A surface crowded with charges of both signs poses an awkward problem for a binder, since a side chain that pairs with one charge may be repelled by the next. The site considered here, on a Suppressor of fused domain protein from an unclassified Hahella, is such a surface, with acidic and basic residues spread over loops and helices. The binder is a nanobody, numbered sequentially along the chain instead of by an antibody scheme. All structures are predicted, and every binding outcome is computed from them, not measured.

Target sequence: MLGDDERRLVNDIRRTVILHDYISHWGQPISRTLCSNKKSQVDVEVYEFSSKEDGVYRLATIGISGQVLEGGGLANWEFLLSLPAEWEKEETSEVVNYLLDIMAYSLRPDVEVKVGNTIPETSLAPASWTTKAVLFDEPRGEPEEMSSFKVGHQVVDLIWLVPITEKERQLIKNSGIEEFDKWEAHSDNSLIDVKRMSIF

Starting nanobody, the first running best: QVQLVESGGGLVQAGGSLRLSCAASGFDFSSDNAAWYRQAPGKEREWVAAIYSNSGGTKYADSVKGRFTISRDNAKNTVYLQMNSLKPEDTAVYYCYVRYYGDYWGQGTQVTVSA

The predicted pose of the binder on its target:
């Protein structure tokens, strides 16, 4: 059993390891938002990374990993949200708030965060988005080593939040992720385009 | 139209058992997670158990682990909560919950456990 000081140290180390990997691949973050939760011993941070190098604006969390889950165990993931460059200059509160809202929702005991699982269409998504459902995926547009972080004996997965349409979500649930991947391979639309139409 | 209907509640002595059922109509929830929540008078609604559609796994609140079992019968479009070794602290209105294009709650069924 770890004491409070040991838990704090482990959490600090995890934060440092993950942030180092983010910076190594995406450069210096352009912003950080701190979200304190009275029920949590670990604050959640949202880091934002510039779209300048590849046209992709990235938001990533640190601090979901290590949260105590209802029903036992610790969360072992962080989220990545990738958006077109045009979102980088918008007031960061809207998309940062969305990411934090999805995080809070995903910590509910009736939600299972696992690659291939989905969240049904939700009002948490910005009103202007057509893609109001969510797929949990591997971060396929990122280097393979970004799919998880080893922190001592702990493995923390980086889960890509893919905004999808409800039609796409139903295809995934009914026919599996491989069928969605087949349709996506033939689509001209980018998966990060949150205002896109369904790929089929 | 989507409806969830709970049944199986009642009055039972401590140490007894009850089985709650939640029948869904208007949709097939075999592809959706289901859960049971409960609310005692003057308290906030709290989560009790969940069953996941993709993995088939189950999860329980610490207060009910080892005593309660969630299960589902997809052919009957029904989720169950088997409650054993009931305690007075389990007294509450029990609600079925499914997320299917939104949050759907049943009307609740009263469980009362006497000392």
């Amino acid at each position: 059993m770890l004491g409070d000081d040991e838990r704090r140290l482990v959490n600090d180390i995890r934060r440092t390891v993950i942030l180092h990997d983010y910076i190594s691949h995406w450069g210096q973050p352009i912003s950080r938002t701190l979200c304190s939760n009275k029920k949590s011993q670990v604050d959640v941070e949202v880091y934002e990374f510039s779209s300048k190098e590849d046209g992709v604006y990235r938001l990533a969390t640190i601090g979901i990993s290590g949260q105590v889950l209802e029903g036992g165990g610790l969360a072992n993931w962080e989220f990545l949200l990738s958006l077109p460059a045009e979102w980088e200059k918008e007031e960061t509160s809207e998309v940062v708030n969305y990411l934090l809202d999805i995080m809070a929702y995903s910590l509910r005991p009736d939600v299972e965060v696992k690659v291939g699982n989905t969240i049904p269409e939700t009002s948490l998504a910005p009103a202007s988005w057509t893609t109001k459902a969510v797929l949990f995926d591997e971060p396929r547009g990122e280097p393979e080593e970004m799919s998880s972080f080893k922190v001592g004996h702990q493995v923390v997965d980086l889960i890509w939040l893919v905004p999808i349409t409800e039609k796409e979500r139903q295809l995934i649930k009914n026919s599996g992720i491989e069928e969605f991947d087949k349709w996506e391979a033939h689509s001209d639309n980018s998966l990060i385009d949150v205002k896109r139409m369904s790929i089929f | 139209q989507v409806q969830l209907v709970e049944s199986g509640g009642g009055l039972v002595q401590a140490g007894g058992s009850l089985r709650l059922s939640c029948a869904a109509s208007g949709f097939d929830f075999s592809s959706d997670n289901a859960a049971w929540y409960r609310q005692a008078p003057g308290k906030e609604r709290e989560w009790v158990a969940a069953i996941y559609s993709n993995s088939g796994g189950t999860k329980y609140a610490d207060s009910v682990k080892g005593r309660f079992t969630i299960s589902r019968d997809n052919a009957k479009n029904t989720v169950y909560l088997q409650m054993n070794s009931l305690k007075p602290e389990d007294t509450a209105v029990y609600y079925c919950y499914v997320r299917y294009y939104g949050d759907y709650w049943g009307q609740g069924t009263q469980v009362t456990v006497s000392a």

## Variant 1: position 52

Mutating tyrosine 52 to isoleucine greatly reduces predicted affinity. In CDR2, Tyr52 hydrogen-bonds to the backbone of target Pro109 and lies against target Asp110 and Glu112. Isoleucine has neither ring nor hydroxyl, and the variant finds no reliable binding mode.

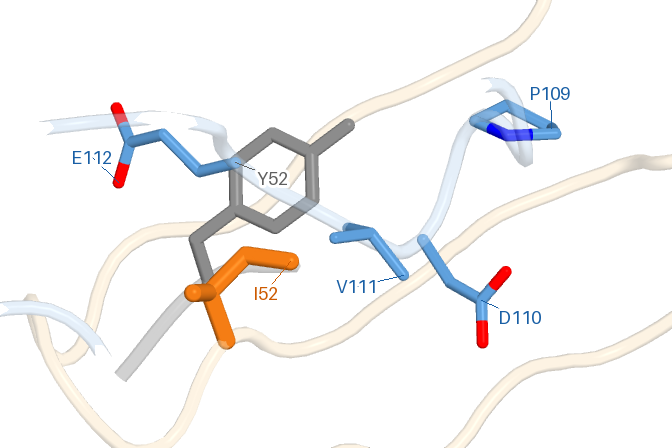
Tyrosine 52 to isoleucine beside target Pro109, Asp110 and Glu112, with the old side chain gray, the new one orange and target residues blue. Only one of the repeated predictions is pictured each time, with dashes for its possible hydrogen bonds; the description keeps to bonds found in a majority of the models.

## Variant 2: position 33

On this prediction, asparagine 33 to valine would make binding much weaker. Asn33, in CDR1, hydrogen-bonds to the backbone of target Asp110. A valine side chain cannot do so, which may explain why the complex is no longer modelled with confidence.

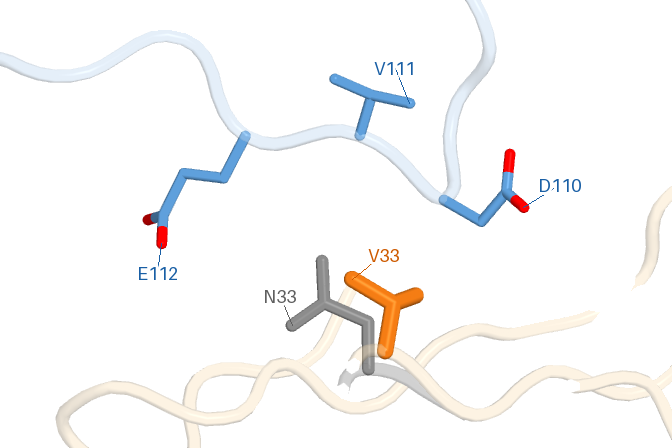
Asparagine 33 to valine, laid onto the earlier pose beside target Asp110, Val111 and Glu112.

## Variant 3: position 35

With alanine 35 changed to arginine, the nanobody is expected to bind far more loosely. Ala35, in CDR1, only grazes target Asp110. Arginine might pair with that acid, but no dependable pose emerges, perhaps for lack of room.

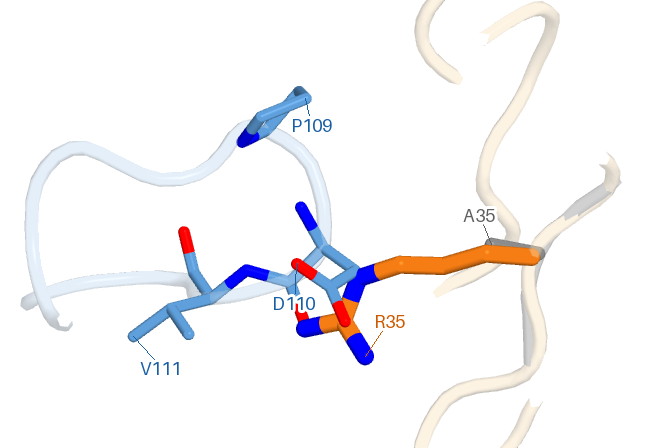
Alanine 35 to arginine, laid onto the earlier pose beside target Pro109, Asp110 and Val111.

## Variant 4: position 52

As far as predicted binding goes, tyrosine 52 to leucine is strongly detrimental. Like isoleucine, leucine leaves the pose uncertain, suggesting that hydrophobic bulk is a poor substitute for the ring and its hydrogen bond to target Pro109.

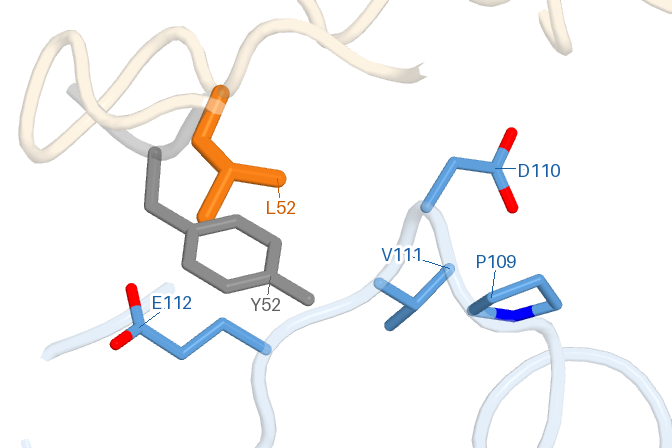
Tyrosine 52 to leucine beside target Pro109, Asp110 and Glu112.

## Variant 5: position 101

When tyrosine 101 becomes lysine, computed binding goes up. Tyr101, in CDR3, hydrogen-bonds to target Glu166 and Gln170, whereas lysine retains only the packing against Glu166. A positive charge near this acid may outweigh the lost bonds, although no salt bridge is seen. This variant becomes the running best.

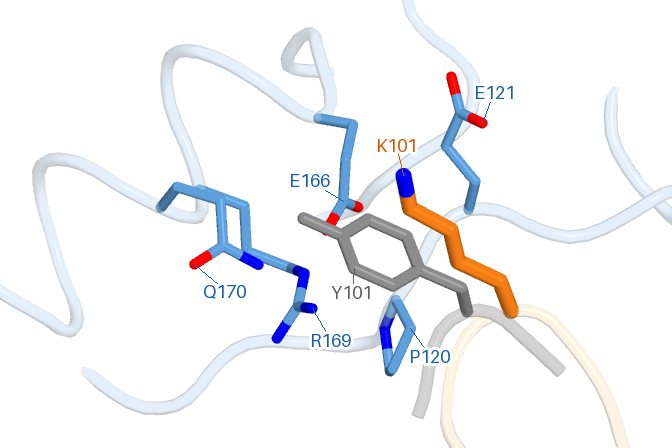
Tyrosine 101 to lysine beside target Glu166, Arg169 and Gln170.

## Variant 6: positions 52 and 99

Tyrosine 52 to leucine together with arginine 99 to tyrosine is likely detrimental to binding, relative to the running best. Of its position's former contacts, Leu52 keeps only target Glu112. In CDR3, Tyr99 preserves the arginine's packing on target Tyr105 and Pro120 and hydrogen-bonds to target Thr122. The decline is milder than for Leu52 alone, but Lys101 is also present now, so Tyr99 cannot be credited. Neither mutation is kept.

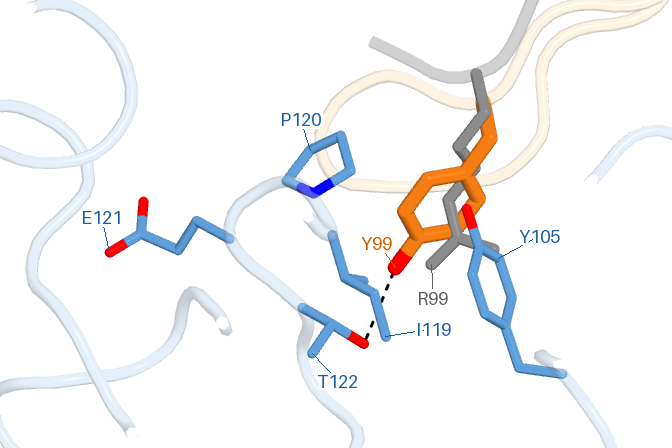
Arginine 99 to tyrosine beside target Tyr105, Pro120 and Thr122.

## Variant 7: position 50

The substitution of alanine 50 to lysine sharply lowers modelled affinity. Ala50, in CDR2, rests against target Asp110, and with lysine no convincing complex forms. As at position 35, space seems to matter more than complementary charge.

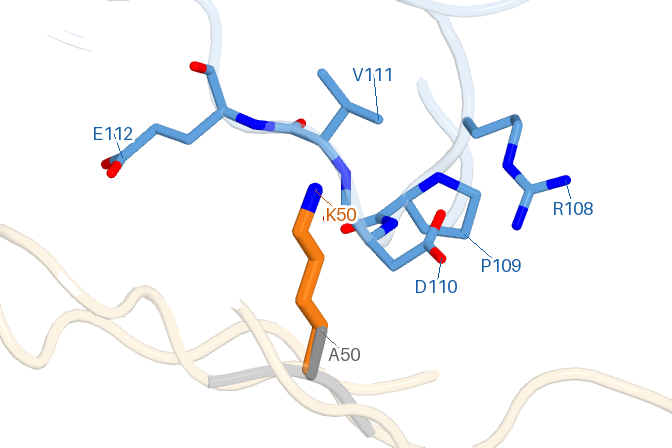
Alanine 50 to lysine, laid onto the earlier pose beside target Pro109, Asp110 and Val111.

## Variant 8: positions 31 and 33

Serine 31 to phenylalanine with asparagine 33 to glutamine would, by this prediction, weaken binding greatly. The backbone of Ser31 hydrogen-bonds to target Lys173, and Asn33 to the backbone of target Asp110. Both CDR1 replacements are larger, and the resulting unreliable pose cannot be blamed on either alone.

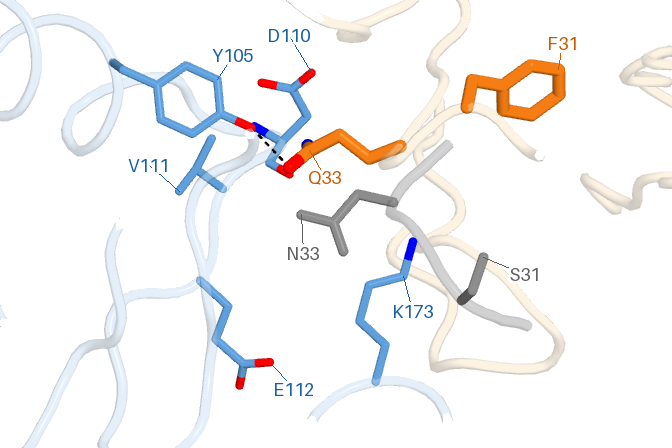
Serine 31 to phenylalanine and asparagine 33 to glutamine, with target Asp110, Glu112 and Lys173.

## Variant 9: position 97

Changing tyrosine 97 to glutamate gives a nanobody predicted to bind much more loosely. Tyr97, in CDR3, hydrogen-bonds to target Arg108 and packs against target Asp110. Glutamate forms a salt bridge with Arg108 but brings its charge close to Asp110, and that repulsion, with the loss of the ring, probably outweighs the gain.

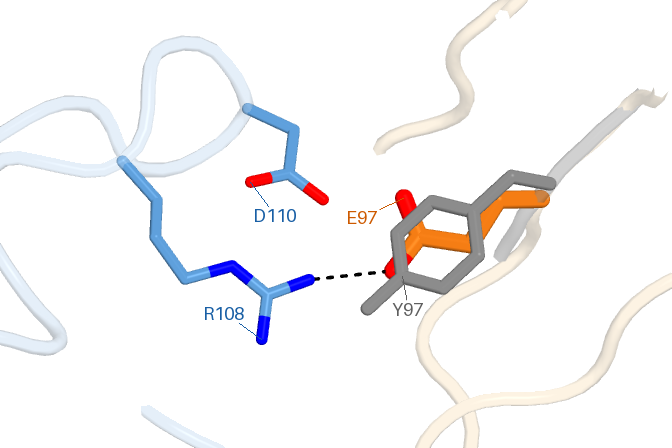
Tyrosine 97 to glutamate beside target Arg108 and Asp110.

## Variant 10: position 100

For computed binding, tyrosine 100 to phenylalanine is essentially neutral. Either ring at this CDR3 position only brushes target Arg169 and Gln170, so the hydroxyl appears to contribute little. The running best is unchanged.

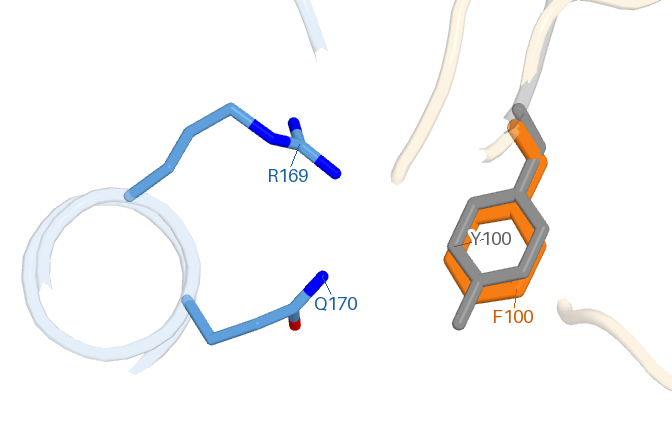
Tyrosine 100 to phenylalanine beside target Arg169 and Gln170.

## Variant 11: positions 31 and 97

With serine 31 to glutamate and tyrosine 97 to arginine, predicted binding falls steeply. The new charges are opposite to those of target Lys173 and Asp110, which the original residues respectively contact, yet no trustworthy pose results. The two effects cannot be separated here.

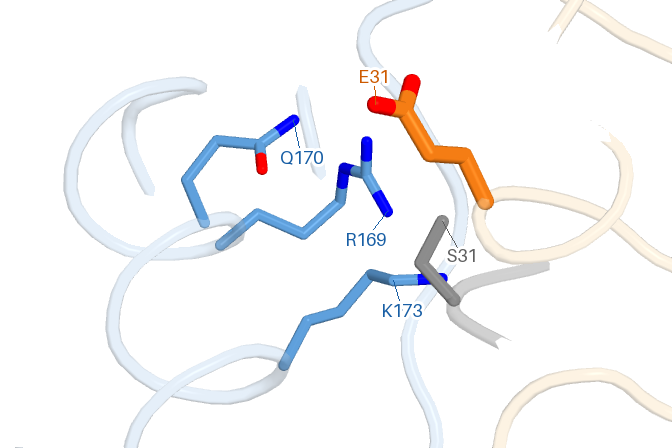
Serine 31 to glutamate beside target Arg169, Gln170 and Lys173.

## Variant 12: position 100

Tyrosine 100 to aspartate is predicted to benefit binding relative to the running best. Where the ring made only glancing contact, aspartate forms salt bridges with target Arg169 and Lys173. These apparently outweigh both the nearby negative charge of target Glu166 and the loss of the backbone hydrogen bond from binder Ser31 to Lys173. Asp100 joins Lys101 in the running best.

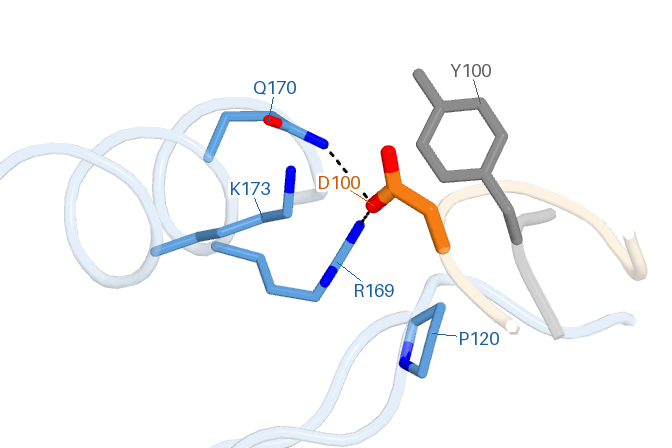
Tyrosine 100 to aspartate beside target Arg169, Gln170 and Lys173.

## Variant 13: position 31

Mutating serine 31 to aspartate reduces predicted affinity. Ser31 now simply packs against target Lys173. Aspartate restores the backbone hydrogen bond, but binder Asp100 loses its salt bridge to that lysine, suggesting that the two acids compete. The binder also loses the packing of Arg99 on target Pro120 and a hydrogen bond from framework Tyr37 to target Asp110. Serine stays.

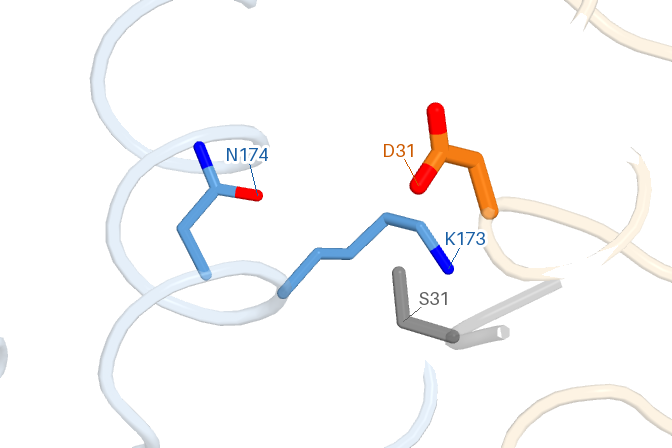
Serine 31 to aspartate beside target Lys173 and Asn174.

## Variant 14: position 54

According to the prediction, asparagine 54 to phenylalanine would make binding far weaker. Asn54, in CDR2, packs against and hydrogen-bonds to target Asn117. A bulky nonpolar ring cannot reproduce that pairing, a plausible reason why no credible complex is obtained.

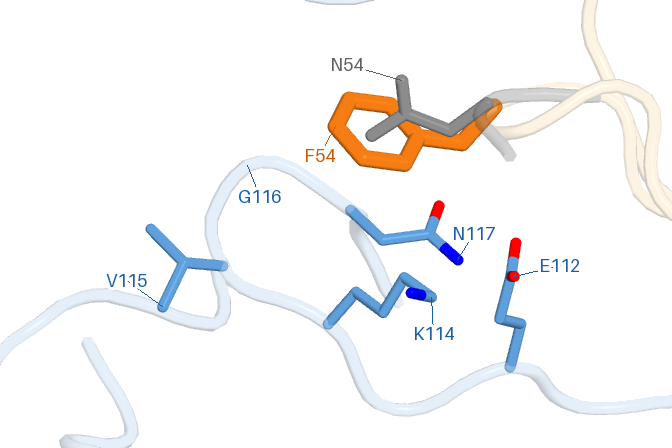
Asparagine 54 to phenylalanine beside target Glu112, Lys114 and Asn117.

## Variant 15: position 33

The nanobody with asparagine 33 changed to histidine is modelled as binding far less tightly. Histidine loses the hydrogen bond to the backbone of target Asp110 and merely skims target Asp110, Glu112 and Asn117. The bond from binder Tyr37 to Asp110 also disappears. Taken with valine, this suggests that the position needs asparagine's particular geometry as well as its polarity.

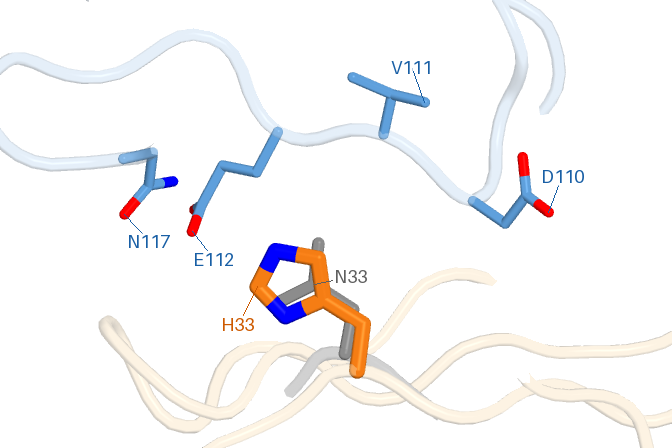
Asparagine 33 to histidine beside target Asp110, Glu112 and Asn117.

## Variant 16: positions 52 and 97

In terms of expected binding, tyrosine 52 to leucine combined with tyrosine 97 to leucine is highly detrimental. Leu52 hardly reaches target Glu112, and Leu97 scarcely meets target Arg108 and Asp110. Binder Ser55, Lys59 and Lys65 lose their hydrogen bonds to target Glu112, Glu70 and Gly71, respectively. New bonds from binder Asp103 to target Arg108 and from Lys59 to target Pro109 evidently do not compensate.

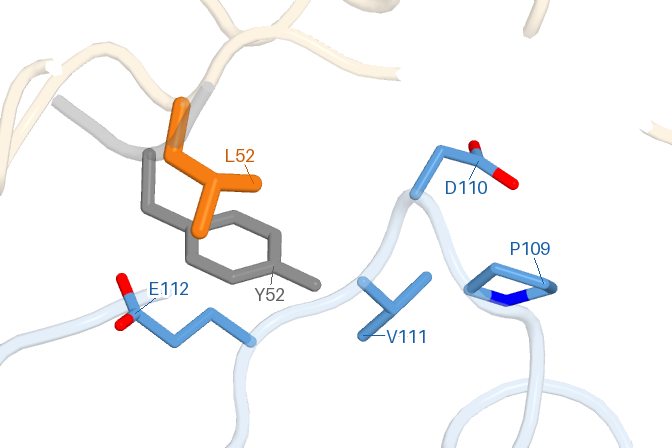
Tyrosine 52 to leucine beside target Pro109, Asp110 and Glu112.

## Variant 17: position 97

When tyrosine 97 becomes arginine, computed binding drops sharply. Mirroring glutamate, arginine forms a salt bridge with target Asp110 but sits near the like charge of target Arg108, and binder Tyr37 loses its bond to Asp110. Neutral tyrosine probably suits this spot because it engages both charges and repels neither.

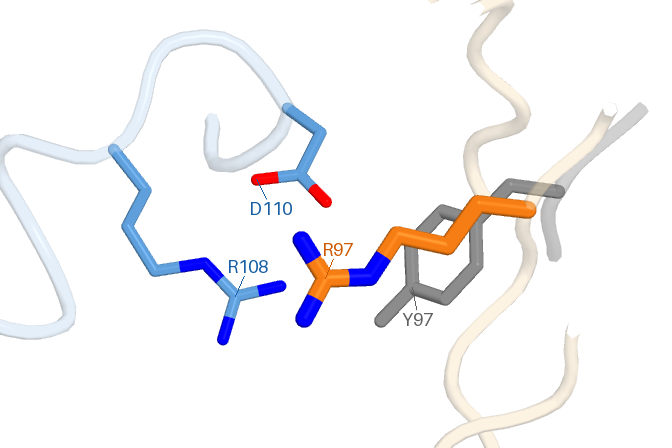
Tyrosine 97 to arginine beside target Arg108 and Asp110.

## Variant 18: positions 28 and 102

Aspartate 28 to threonine together with glycine 102 to glutamate is expected to improve binding over the running best. Neither position, in CDR1 and CDR3 respectively, contacts the target consistently before or after. Binder Arg99 exchanges a hydrogen bond to target Tyr105 for one to the backbone of target Glu121, but the contacts do not clearly explain the gain. Both mutations are carried forward, and neither can be credited alone.

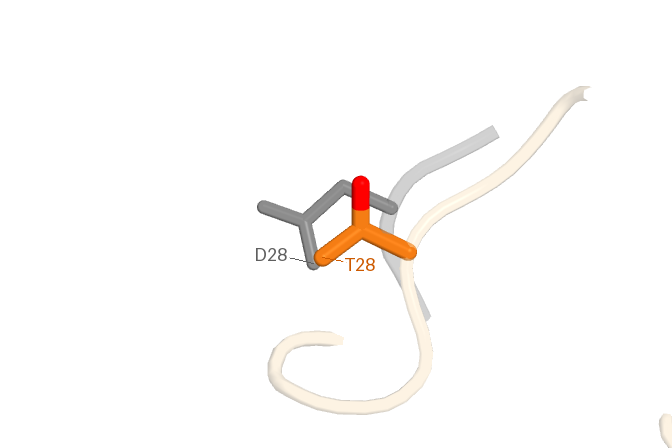
Aspartate 28 to threonine, with no target residue close enough to be drawn.

## The resulting design and its target

The best design overall carries Thr28, Asp100, Lys101 and Glu102. Its interface is modelled with confidence, and it is predicted to bind far better than the starting nanobody.

Final sequence: QVQLVESGGGLVQAGGSLRLSCAASGFTFSSDNAAWYRQAPGKEREWVAAIYSNSGGTKYADSVKGRFTISRDNAKNTVYLQMNSLKPEDTAVYYCYVRDKEDYWGQGTQVTVSA

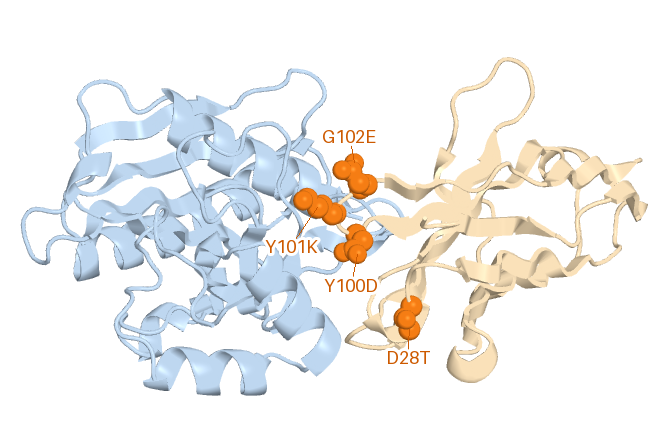
The whole final complex, with the target pale blue, the binder pale orange and the side chains that differ from the start as orange spheres.

The predictions favor preserving a close fit around the target loop from Arg108 to Glu112. On the binder, this means tyrosines at 52 and 97, asparagine at 33 and small residues at 35 and 50, with asparagine at 54 pairing with target Asn117 nearby. Binder Tyr37, Trp47, Ser55, Lys59 and Lys65 add contacts to this loop or to target Glu70 and Gly71, and Asp32 pairs with target Lys173, although none of these binder positions is tested by mutation.

Along the target helix from Glu166 to Lys173, the predictions favor matched charges: an acid at binder position 100 for Arg169 and Lys173, and a lysine at 101 beside Glu166. They argue against adding a further acid at 31, aliphatic replacements for Tyr52, a bulky ring at 54, long basic side chains at 35 or 50, and a charge of either sign at 97.